The target was a cyclic nucleotide-binding domain-containing protein, or possibly a single domain of it.

Target sequence: MNIKIRNGIQVEANGGLIVEQAWLQYASGPLVRDGNIINVGEKIKIHLIIQGWKGMNDVISIGASERITTDEGQCLLEATDMFADYATLSLQAVQKISLSAVIDNIDRLVDYFKVDFRIWSKMYREQEITGYYQFHI

Its site consisted mainly of beta strands and loops, with a short helical stretch. The starting design was an 88-residue minibinder.

Starting sequence: MTKKIVVVKLIDREKGLARLILGVRVSSDGVTQEAFVEVEEEFEDEEELKEFLERVKEFVKYLKENGIEYEAYLEDVEKGGIYYDYFN

The two are predicted to dock like this:
Amino acid sequence: MNIKIRNGIQVEANGGLIVEQAWLQYASGPLVRDGNIINVGEKIKIHLIIQGWKGMNDVISIGASERITTDEGQCLLEATDMFADYATLSLQAVQKISLSAVIDNIDRLVDYFKVDFRIWSKMYREQEITGYYQFHI
Amino acid sequence: MTKKIVVVKLIDREKGLARLILGVRVSSDGVTQEAFVEVEEEFEDEEELKEFLERVKEFVKYLKENGIEYEAYLEDVEKGGIYYDYFN
Repeated sequence: MNIKIRNGIQVEANGGLIVEQAWLQYASGPLVRDGNIINVGEKIKIHLIIQGWKGMNDVISIGASERITTDEGQCLLEATDMFADYATLSLQAVQKISLSAVIDNIDRLVDYFKVDFRIWSKMYREQEITGYYQFHI
Repeated sequence: MTKKIVVVKLIDREKGLARLILGVRVSSDGVTQEAFVEVEEEFEDEEELKEFLERVKEFVKYLKENGIEYEAYLEDVEKGGIYYDYFN
């Protein structure tokens, strides 16, 4: 398996899925440096390059969830199925999936934020990716 | 707040490359999350590009007619222009 997983990203792929690459990048373009220290208000994205999705006639239906928590366990935002209103996508479309997070306003000291994510097939339920990453402000 | 995101990027007209970005943005209390997929679209000529853009416009029309909140625009990467009302 030739996997390039960066930025301390933790990922588990099931059902024949392989995450070939995963990294953090600012929406403005630069890569996020090791250590994952970002500024308040800056948008970061996790990018996942994924192989092995099963489809039917080259289409697939997926779900995605994302949950941001603080180091003390406070949930700041959770989205449980971000693709709920998309009926189907092409198999090509789901080979690269990106999730973003931005903290625009926080009124307390937080040592780190944790972003938990899950991406799954609605058609082939064994196929899912779960993972998380952390960042500091 | 939840909003659909529909973006077409015209990458290279000579090579016939565009990119369709489909996503969702969720925001609450100063925190925002988004999820995206990106599809490369190839076209051989301006007619194929026009047909692709019309399909995207039809999708945006569907969102509008069903009361789904959305943000949609066209970006010309080669020339650097962003056209916020192109699909509306």

The binder's third strand paired with the target strand carrying Ser98, Ser100 and Val102, while its first two strands lay near the target loop containing Met82 and Tyr86. All structures and binding effects described here came from prediction, and none was measured in a laboratory. Each variant was compared with its parent sequence, the best design up to that point, and edited positions always refer to the binder.

## Variant 1: position 39

With glutamate in place of Val39, predicted binding was improved. Valine, in the third strand, had rested against target Ala93. Glutamate kept that contact and added a hydrogen bond to target Ser90, while the backbone of binder Glu40 gained one to target Gln92. A polar side chain probably suited this edge of the site, and the variant became the parent sequence.

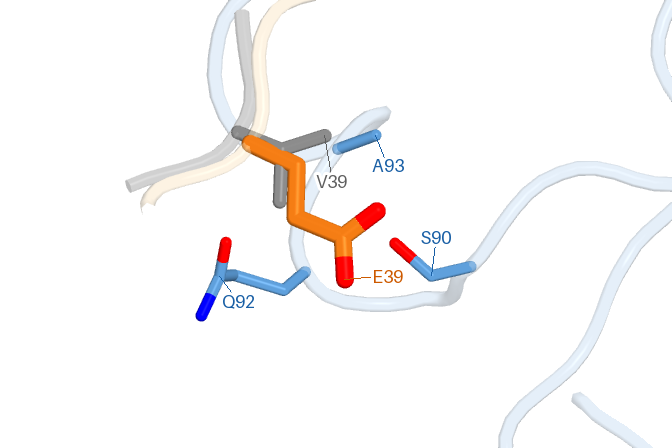
Glutamate (orange) in place of Val39 (gray), with target Ser90, Gln92 and Ala93 (blue). The close-ups each come from a single predicted structure, whose polar contacts are dashed; some don't hold up in repeat predictions, and the text doesn't count them.

## Variant 2: position 34

Methionine in place of Glu34 reduced predicted binding. From the middle of the third strand, glutamate had formed a salt bridge with target Lys43 and hydrogen bonds with target Ser100. Methionine touched the lysine and preserved the backbone pairing, but lost the other polar contacts. Nonpolar contact was apparently a poor substitute for a complementary charge.

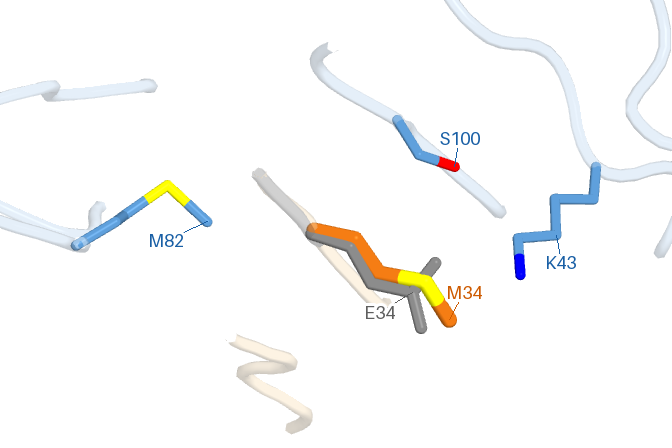
Methionine in place of Glu34, with target Lys43, Met82 and Ser100.

## Variant 3: position 38

The variant with proline in place of Glu38 was predicted to bind more weakly. Glutamate had only grazed target Gln92, Ala93 and Lys96. Proline settled against Lys96, but binder Glu39 lost its hydrogen bond to target Ser90. Proline restricts the backbone and lacks an amide hydrogen, so it may have distorted this part of the strand.

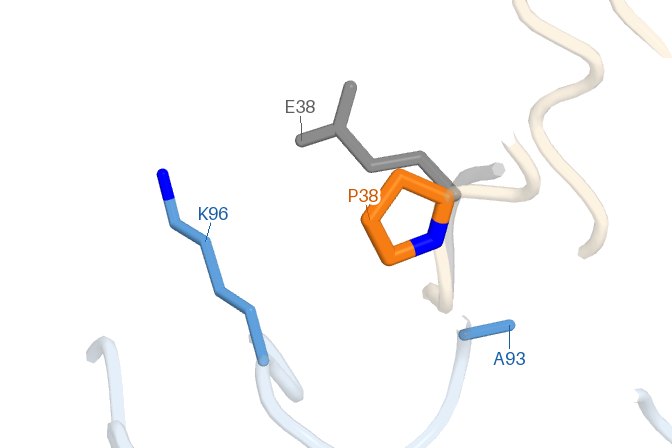
Proline in place of Glu38, with target Ala93 and Lys96.

## Variant 4: position 40

Leucine in place of Glu40 left predicted binding essentially unchanged. Both residues hydrogen-bonded to target Gln92 through their backbone, which likely made the side chain unimportant. The parent sequence was retained.

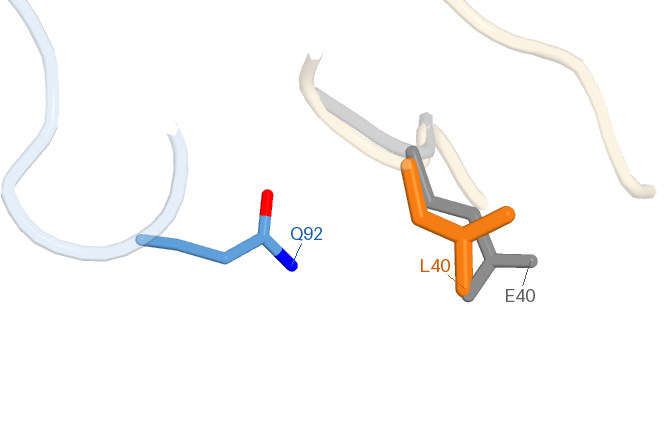
Leucine in place of Glu40, with target Gln92.

## Variant 5: positions 31 and 33

Leucine in place of Val31, together with tyrosine in place of Gln33, greatly reduced predicted binding. Leucine added target Leu76 to valine's contacts with Leu77 and Ile103. Tyrosine, like glutamine, lay against target Glu66, Ile68 and Leu77, but also reached Ala101 and moved a hydrogen bond from the backbone of Glu66 to that of Ile68. Binder Val24 lost contact with target Tyr86. The added bulk may have displaced the binder, though neither edit was tested alone.

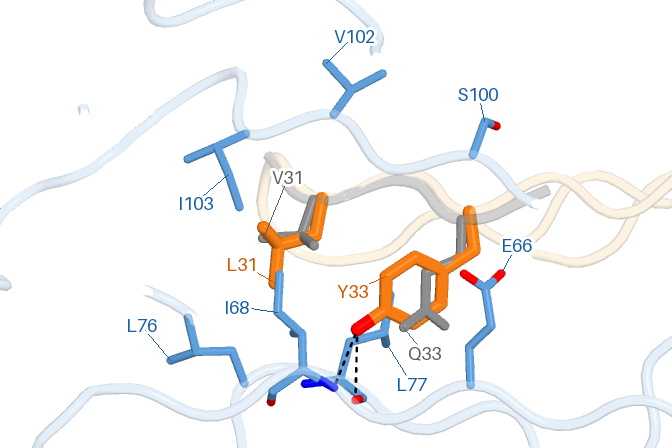
Leucine in place of Val31 and tyrosine in place of Gln33, with target residues including Glu66, Ile68, Leu77 and Ile103.

## Variant 6: positions 22 and 35

Much weaker binding was predicted with alanine in place of Leu22 and leucine in place of Ala35. Position 22, in the second strand, still touched target Tyr86. At position 35, leucine extended beyond target Met82 and Phe83 to Ile97 and Leu99, and binder Val24 gained contact with Phe83. Crowding at position 35 or thinner cover over Tyr86 could have outweighed these new contacts.

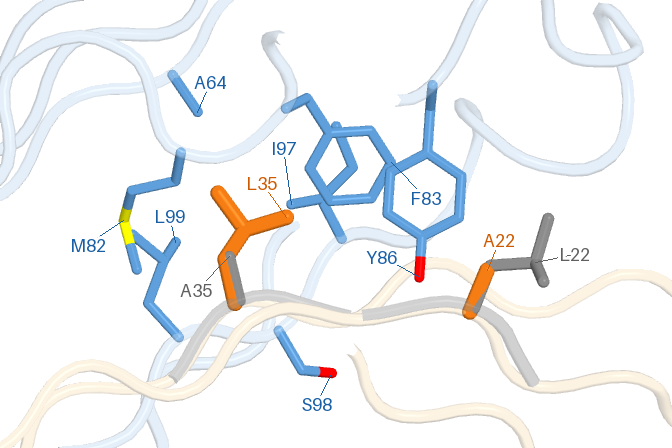
Alanine in place of Leu22 and leucine in place of Ala35, with target residues including Met82, Phe83, Tyr86 and Leu99.

## Variant 7: positions 4 and 37

With tryptophan in place of Lys4 and leucine in place of Val37, predicted binding was sharply reduced. Tryptophan, in the first strand, stayed against target Asp85 and Tyr86 but could not form lysine's salt bridge. Leucine kept target Phe83 and Leu89, while exchanging Ala93 and Val94 for Ile97. Binder Phe36 gained target Lys45, but the second strand lost contacts with target Tyr86 and Ala79. Either replacement might have shifted the sheet.

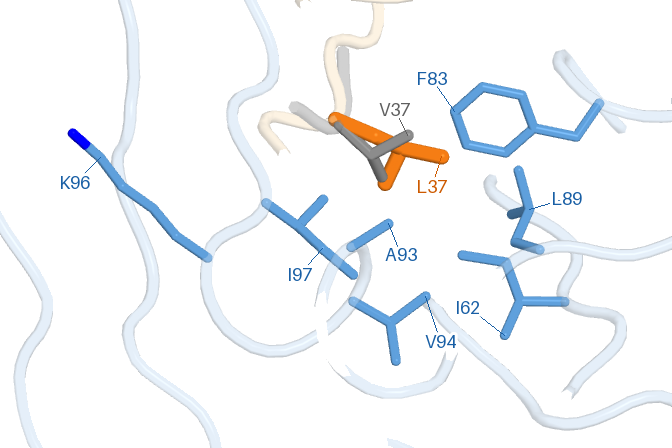
Leucine in place of Val37, with target residues including Phe83, Leu89, Ala93 and Ile97.

## Variant 8: positions 33 and 40

The variant with lysine in place of Gln33 and serine in place of Glu40 was predicted to bind far more weakly. Lysine formed a salt bridge with target Glu66 and reached Ala101 and the Ser100 backbone, but gave up Ile68 and glutamine's hydrogen bonds. Serine preserved the backbone bond to target Gln92. Since position 40 had tolerated leucine, lysine was the likelier cause, perhaps because burying its charge cost more than the salt bridge returned.

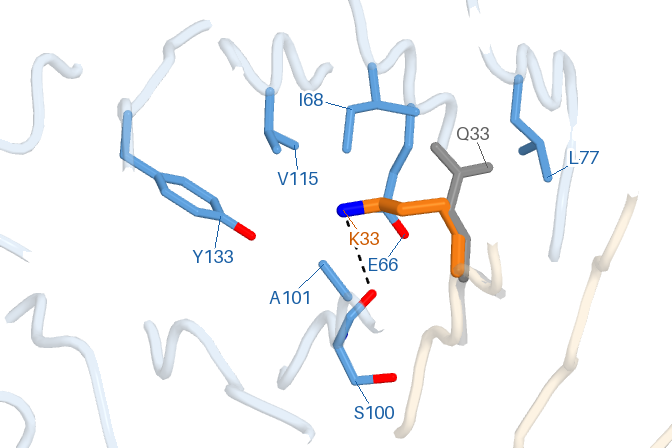
Lysine in place of Gln33, with target residues including Glu66, Leu77, Ser100 and Ala101.

## Variant 9: positions 28 and 34

Tryptophan in place of Ser28 and glutamine in place of Glu34 brought a large reduction in predicted binding. Position 28 scarcely met target Leu77 before or after. Glutamine kept the hydrogen bonds to target Ser100 but lost the salt bridge to Lys43, and binder Val26 left target Ala79. This again suggested that the charge mattered, although tryptophan may have contributed.

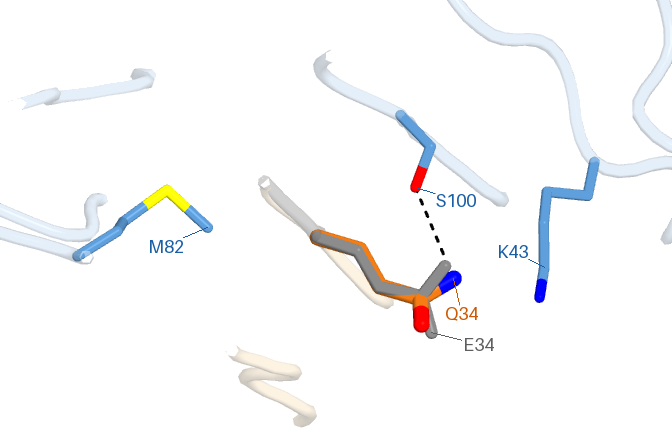
Glutamine in place of Glu34, with target Lys43, Met82 and Ser100.

## Variant 10: positions 4 and 37

Predicted binding was about the same with asparagine in place of Lys4 and isoleucine in place of Val37. Asparagine replaced the salt bridge to target Asp85 with a hydrogen bond, and binder Glu40 lost its bond to target Gln92. Isoleucine retained valine's contacts with target Phe83, Leu89, Ala93 and Val94. Unlike leucine, it branches at the beta carbon as valine does, which may explain the fit. Neither edit was carried forward.

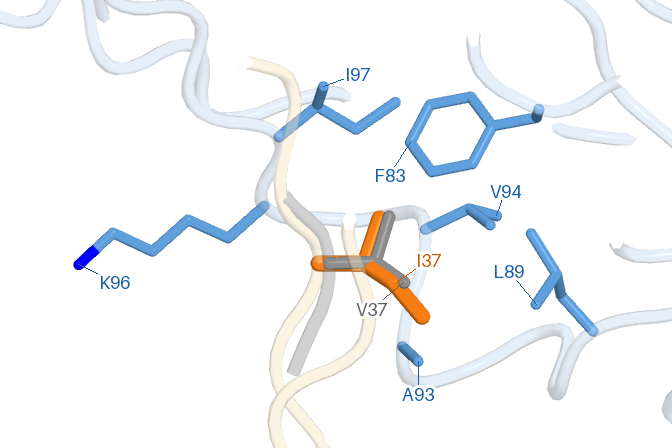
Isoleucine in place of Val37, with target residues including Phe83, Leu89, Ala93 and Val94.

## Variant 11: positions 34 and 40

Leucine in place of Glu34, combined with lysine in place of Glu40, strongly reduced predicted binding. Leucine kept the backbone pairing with target Ser100 but lost the other hydrogen bonds and the Lys43 salt bridge. Position 40 lost its bond to target Gln92, while binder Phe36 gained contact with target Lys45 and Ser98. The missing charge at position 34 was a plausible contributor, as before.

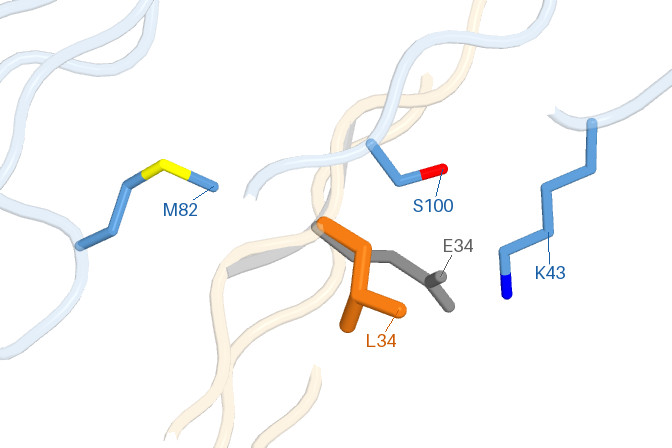
Leucine in place of Glu34, with target Lys43, Met82 and Ser100.

## Variant 12: positions 24 and 33

The variant with glutamine in place of Val24 and alanine in place of Gln33 was predicted to bind more tightly. Position 24 kept target Met82 but released Tyr86. Alanine touched only target Glu66, giving up Ile68, Leu77 and glutamine's hydrogen bonds. Binder Glu40 lost its bond to target Gln92, while binder Ala35 now reached target Leu99. A smaller residue at position 33 may have let the strand sit closer, but neither edit could be credited alone. Both entered the parent sequence.

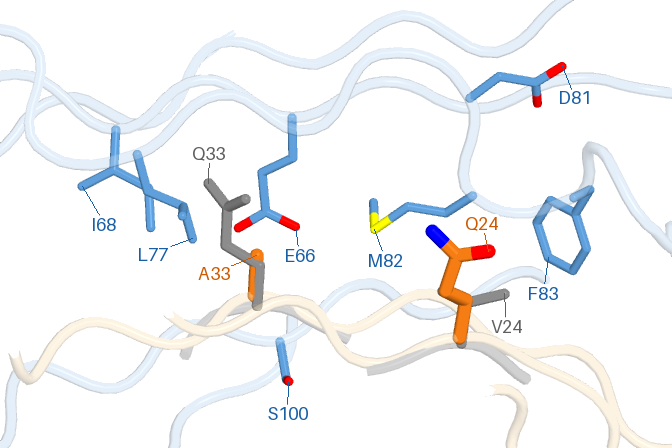
Glutamine in place of Val24 and alanine in place of Gln33, with target residues including Glu66, Ile68, Leu77 and Met82.

## Variant 13: positions 37 and 39

With methionine in place of Val37 and threonine in place of Glu39, predicted binding was greatly reduced. The binder adopted a different pose. Methionine kept only target Phe83 from valine's contacts and reached Ile62, Ala64, Met82, Ile97 and Leu99. Threonine rested on target Ala93, which glutamate had only brushed in this parent sequence. The long methionine may not have fitted valine's niche, though threonine's role remained unresolved.

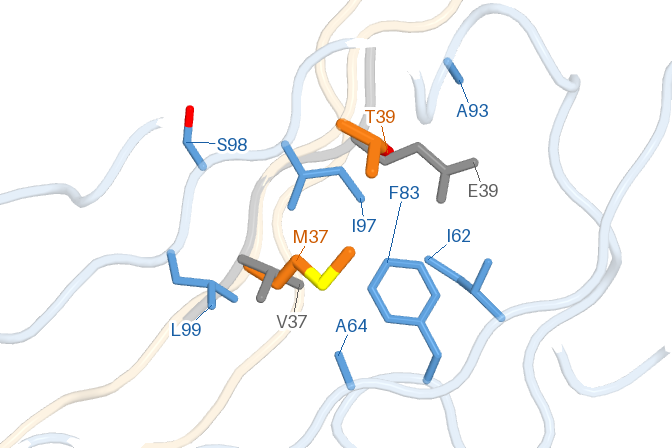
Methionine in place of Val37 and threonine in place of Glu39, with the old binder overlaid on the new pose near target Phe83, Ala93, Ile97 and Leu99.

## Variant 14: position 40

Aspartate in place of Glu40 made no appreciable difference to predicted binding. Both acidic residues made only glancing contact with target Gln92, so shortening the side chain probably had little to disturb. The edit was not kept.

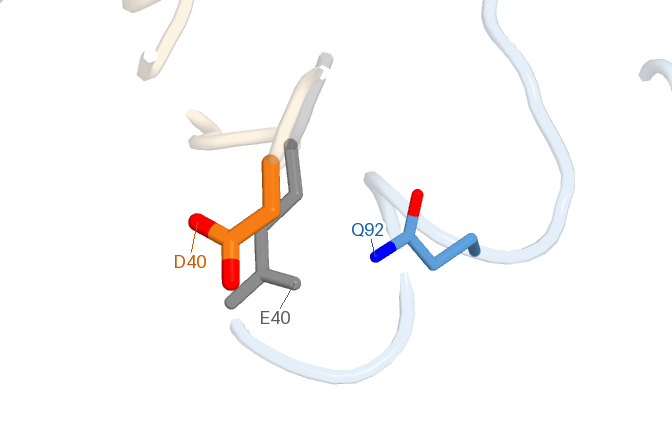
Aspartate in place of Glu40, with target Gln92.

## Variant 15: positions 36 and 68

Predicted binding was effectively unchanged by asparagine in place of Phe36 and lysine in place of the binder's Ile68. Asparagine kept the backbone pairing with target Ser98 but lost the ring's contacts with Lys45 and Ser98. Lysine, in a loop, formed a new salt bridge with target Asp85. Binder Glu40 regained its bond to target Gln92, while binder Glu34 lost some hydrogen bonding to target Ser100. Gains and losses may have cancelled, and the parent sequence stood.

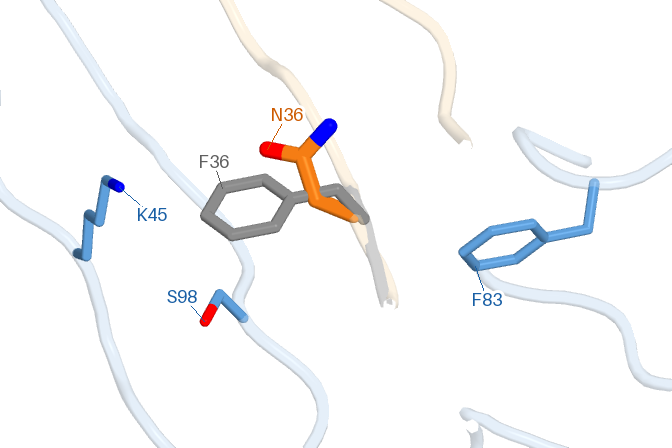
Asparagine in place of Phe36, with target Lys45, Phe83 and Ser98.

## Variant 16: positions 4 and 33

With isoleucine in place of Lys4 and valine in place of Ala33, predicted binding stayed much the same. Isoleucine lay against target Asp85 and Tyr86 without a salt bridge. Valine restored contact with target Ile68 and Leu77, while binder Ala35 lost target Leu99. Position 33 thus seemed to accept a modestly larger nonpolar residue. Neither edit was adopted.

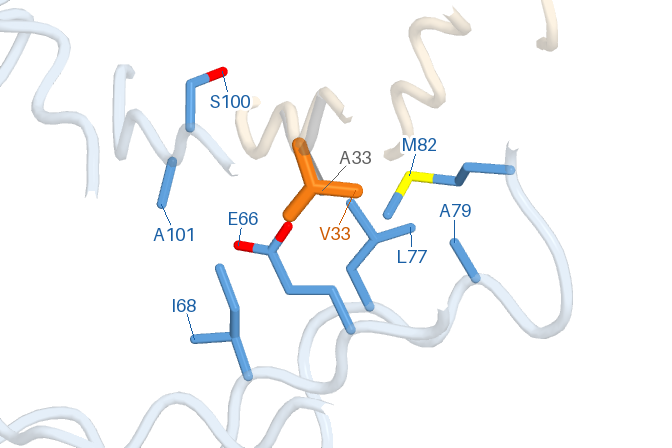
Valine in place of Ala33, with target residues including Glu66, Ile68 and Leu77.

## Variant 17: positions 4 and 6

Weaker binding was predicted with tyrosine in place of Lys4 and alanine in place of Val6. Tyrosine stayed against target Asp85 and Tyr86, exchanging the salt bridge for a hydrogen bond. Alanine lost valine's faint contact with Tyr86. Earlier variants had tolerated losing that salt bridge, so the contacts did not clearly explain the result. Aromatic bulk or poorer packing within the binder might have been responsible.

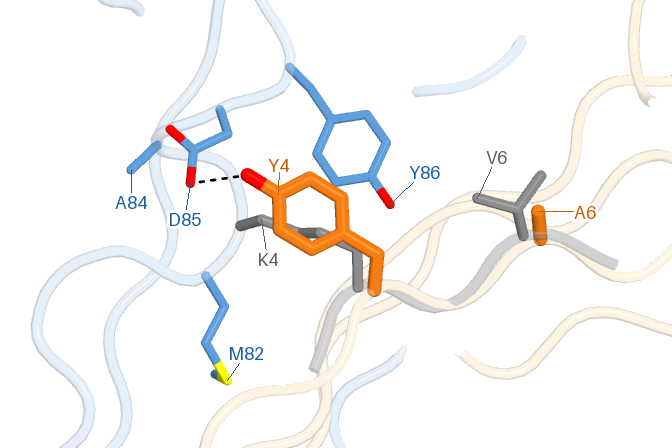
Tyrosine in place of Lys4 and alanine in place of Val6, with target Met82, Ala84, Asp85 and Tyr86.

## What the predictions favored

The best design was variant 12, with glutamine in place of Val24, alanine in place of Gln33 and glutamate in place of Val39. It was predicted to bind much more tightly than the starting design, with a confidently modelled interface.

Final sequence: MTKKIVVVKLIDREKGLARLILGQRVSSDGVTAEAFVEEEEEFEDEEELKEFLERVKEFVKYLKENGIEYEAYLEDVEKGGIYYDYFN

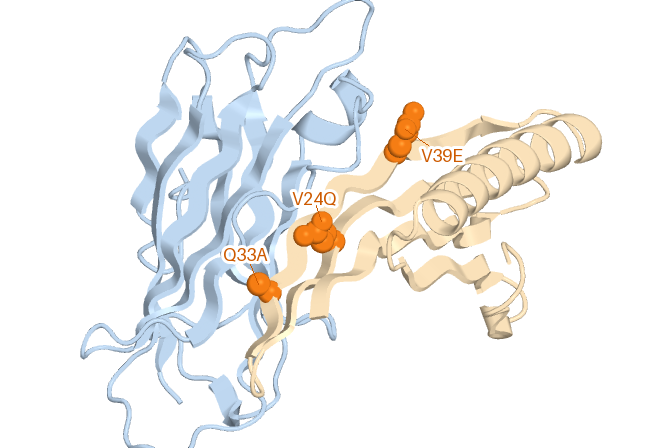
The final complex, with the target pale blue, the binder pale orange and the side chains changed from the start as orange spheres.

The predictions favored a binder whose residues 30 to 36 paired through their backbone with target Asp104, Val102, Ser100 and Ser98. Compact nonpolar side chains suited this stretch and its continuation: Val31 against target Leu76, Leu77 and Ile103, alanine or valine at position 33, Ala35 against target Met82, Phe83 and Leu99, and valine or isoleucine at position 37 against target Phe83, Leu89, Ala93 and Val94. Binder Leu22 and Phe59 covered target Tyr86, and Gln24 and Val26 met target Met82.

The clearest polar preference was for glutamate at position 34, opposite target Lys43. Glutamate was also favored over valine at position 39, although its hydrogen bond did not persist in the final model. Position 40 tolerated leucine or aspartate, and position 4 did not appear to need its charge.

The predictions argued against removing the charge at position 34 or placing proline at position 38. With less certainty, because these edits came in pairs, they also argued against tyrosine or lysine at 33, leucine at 35, leucine or methionine at 37, and aromatic residues at 4.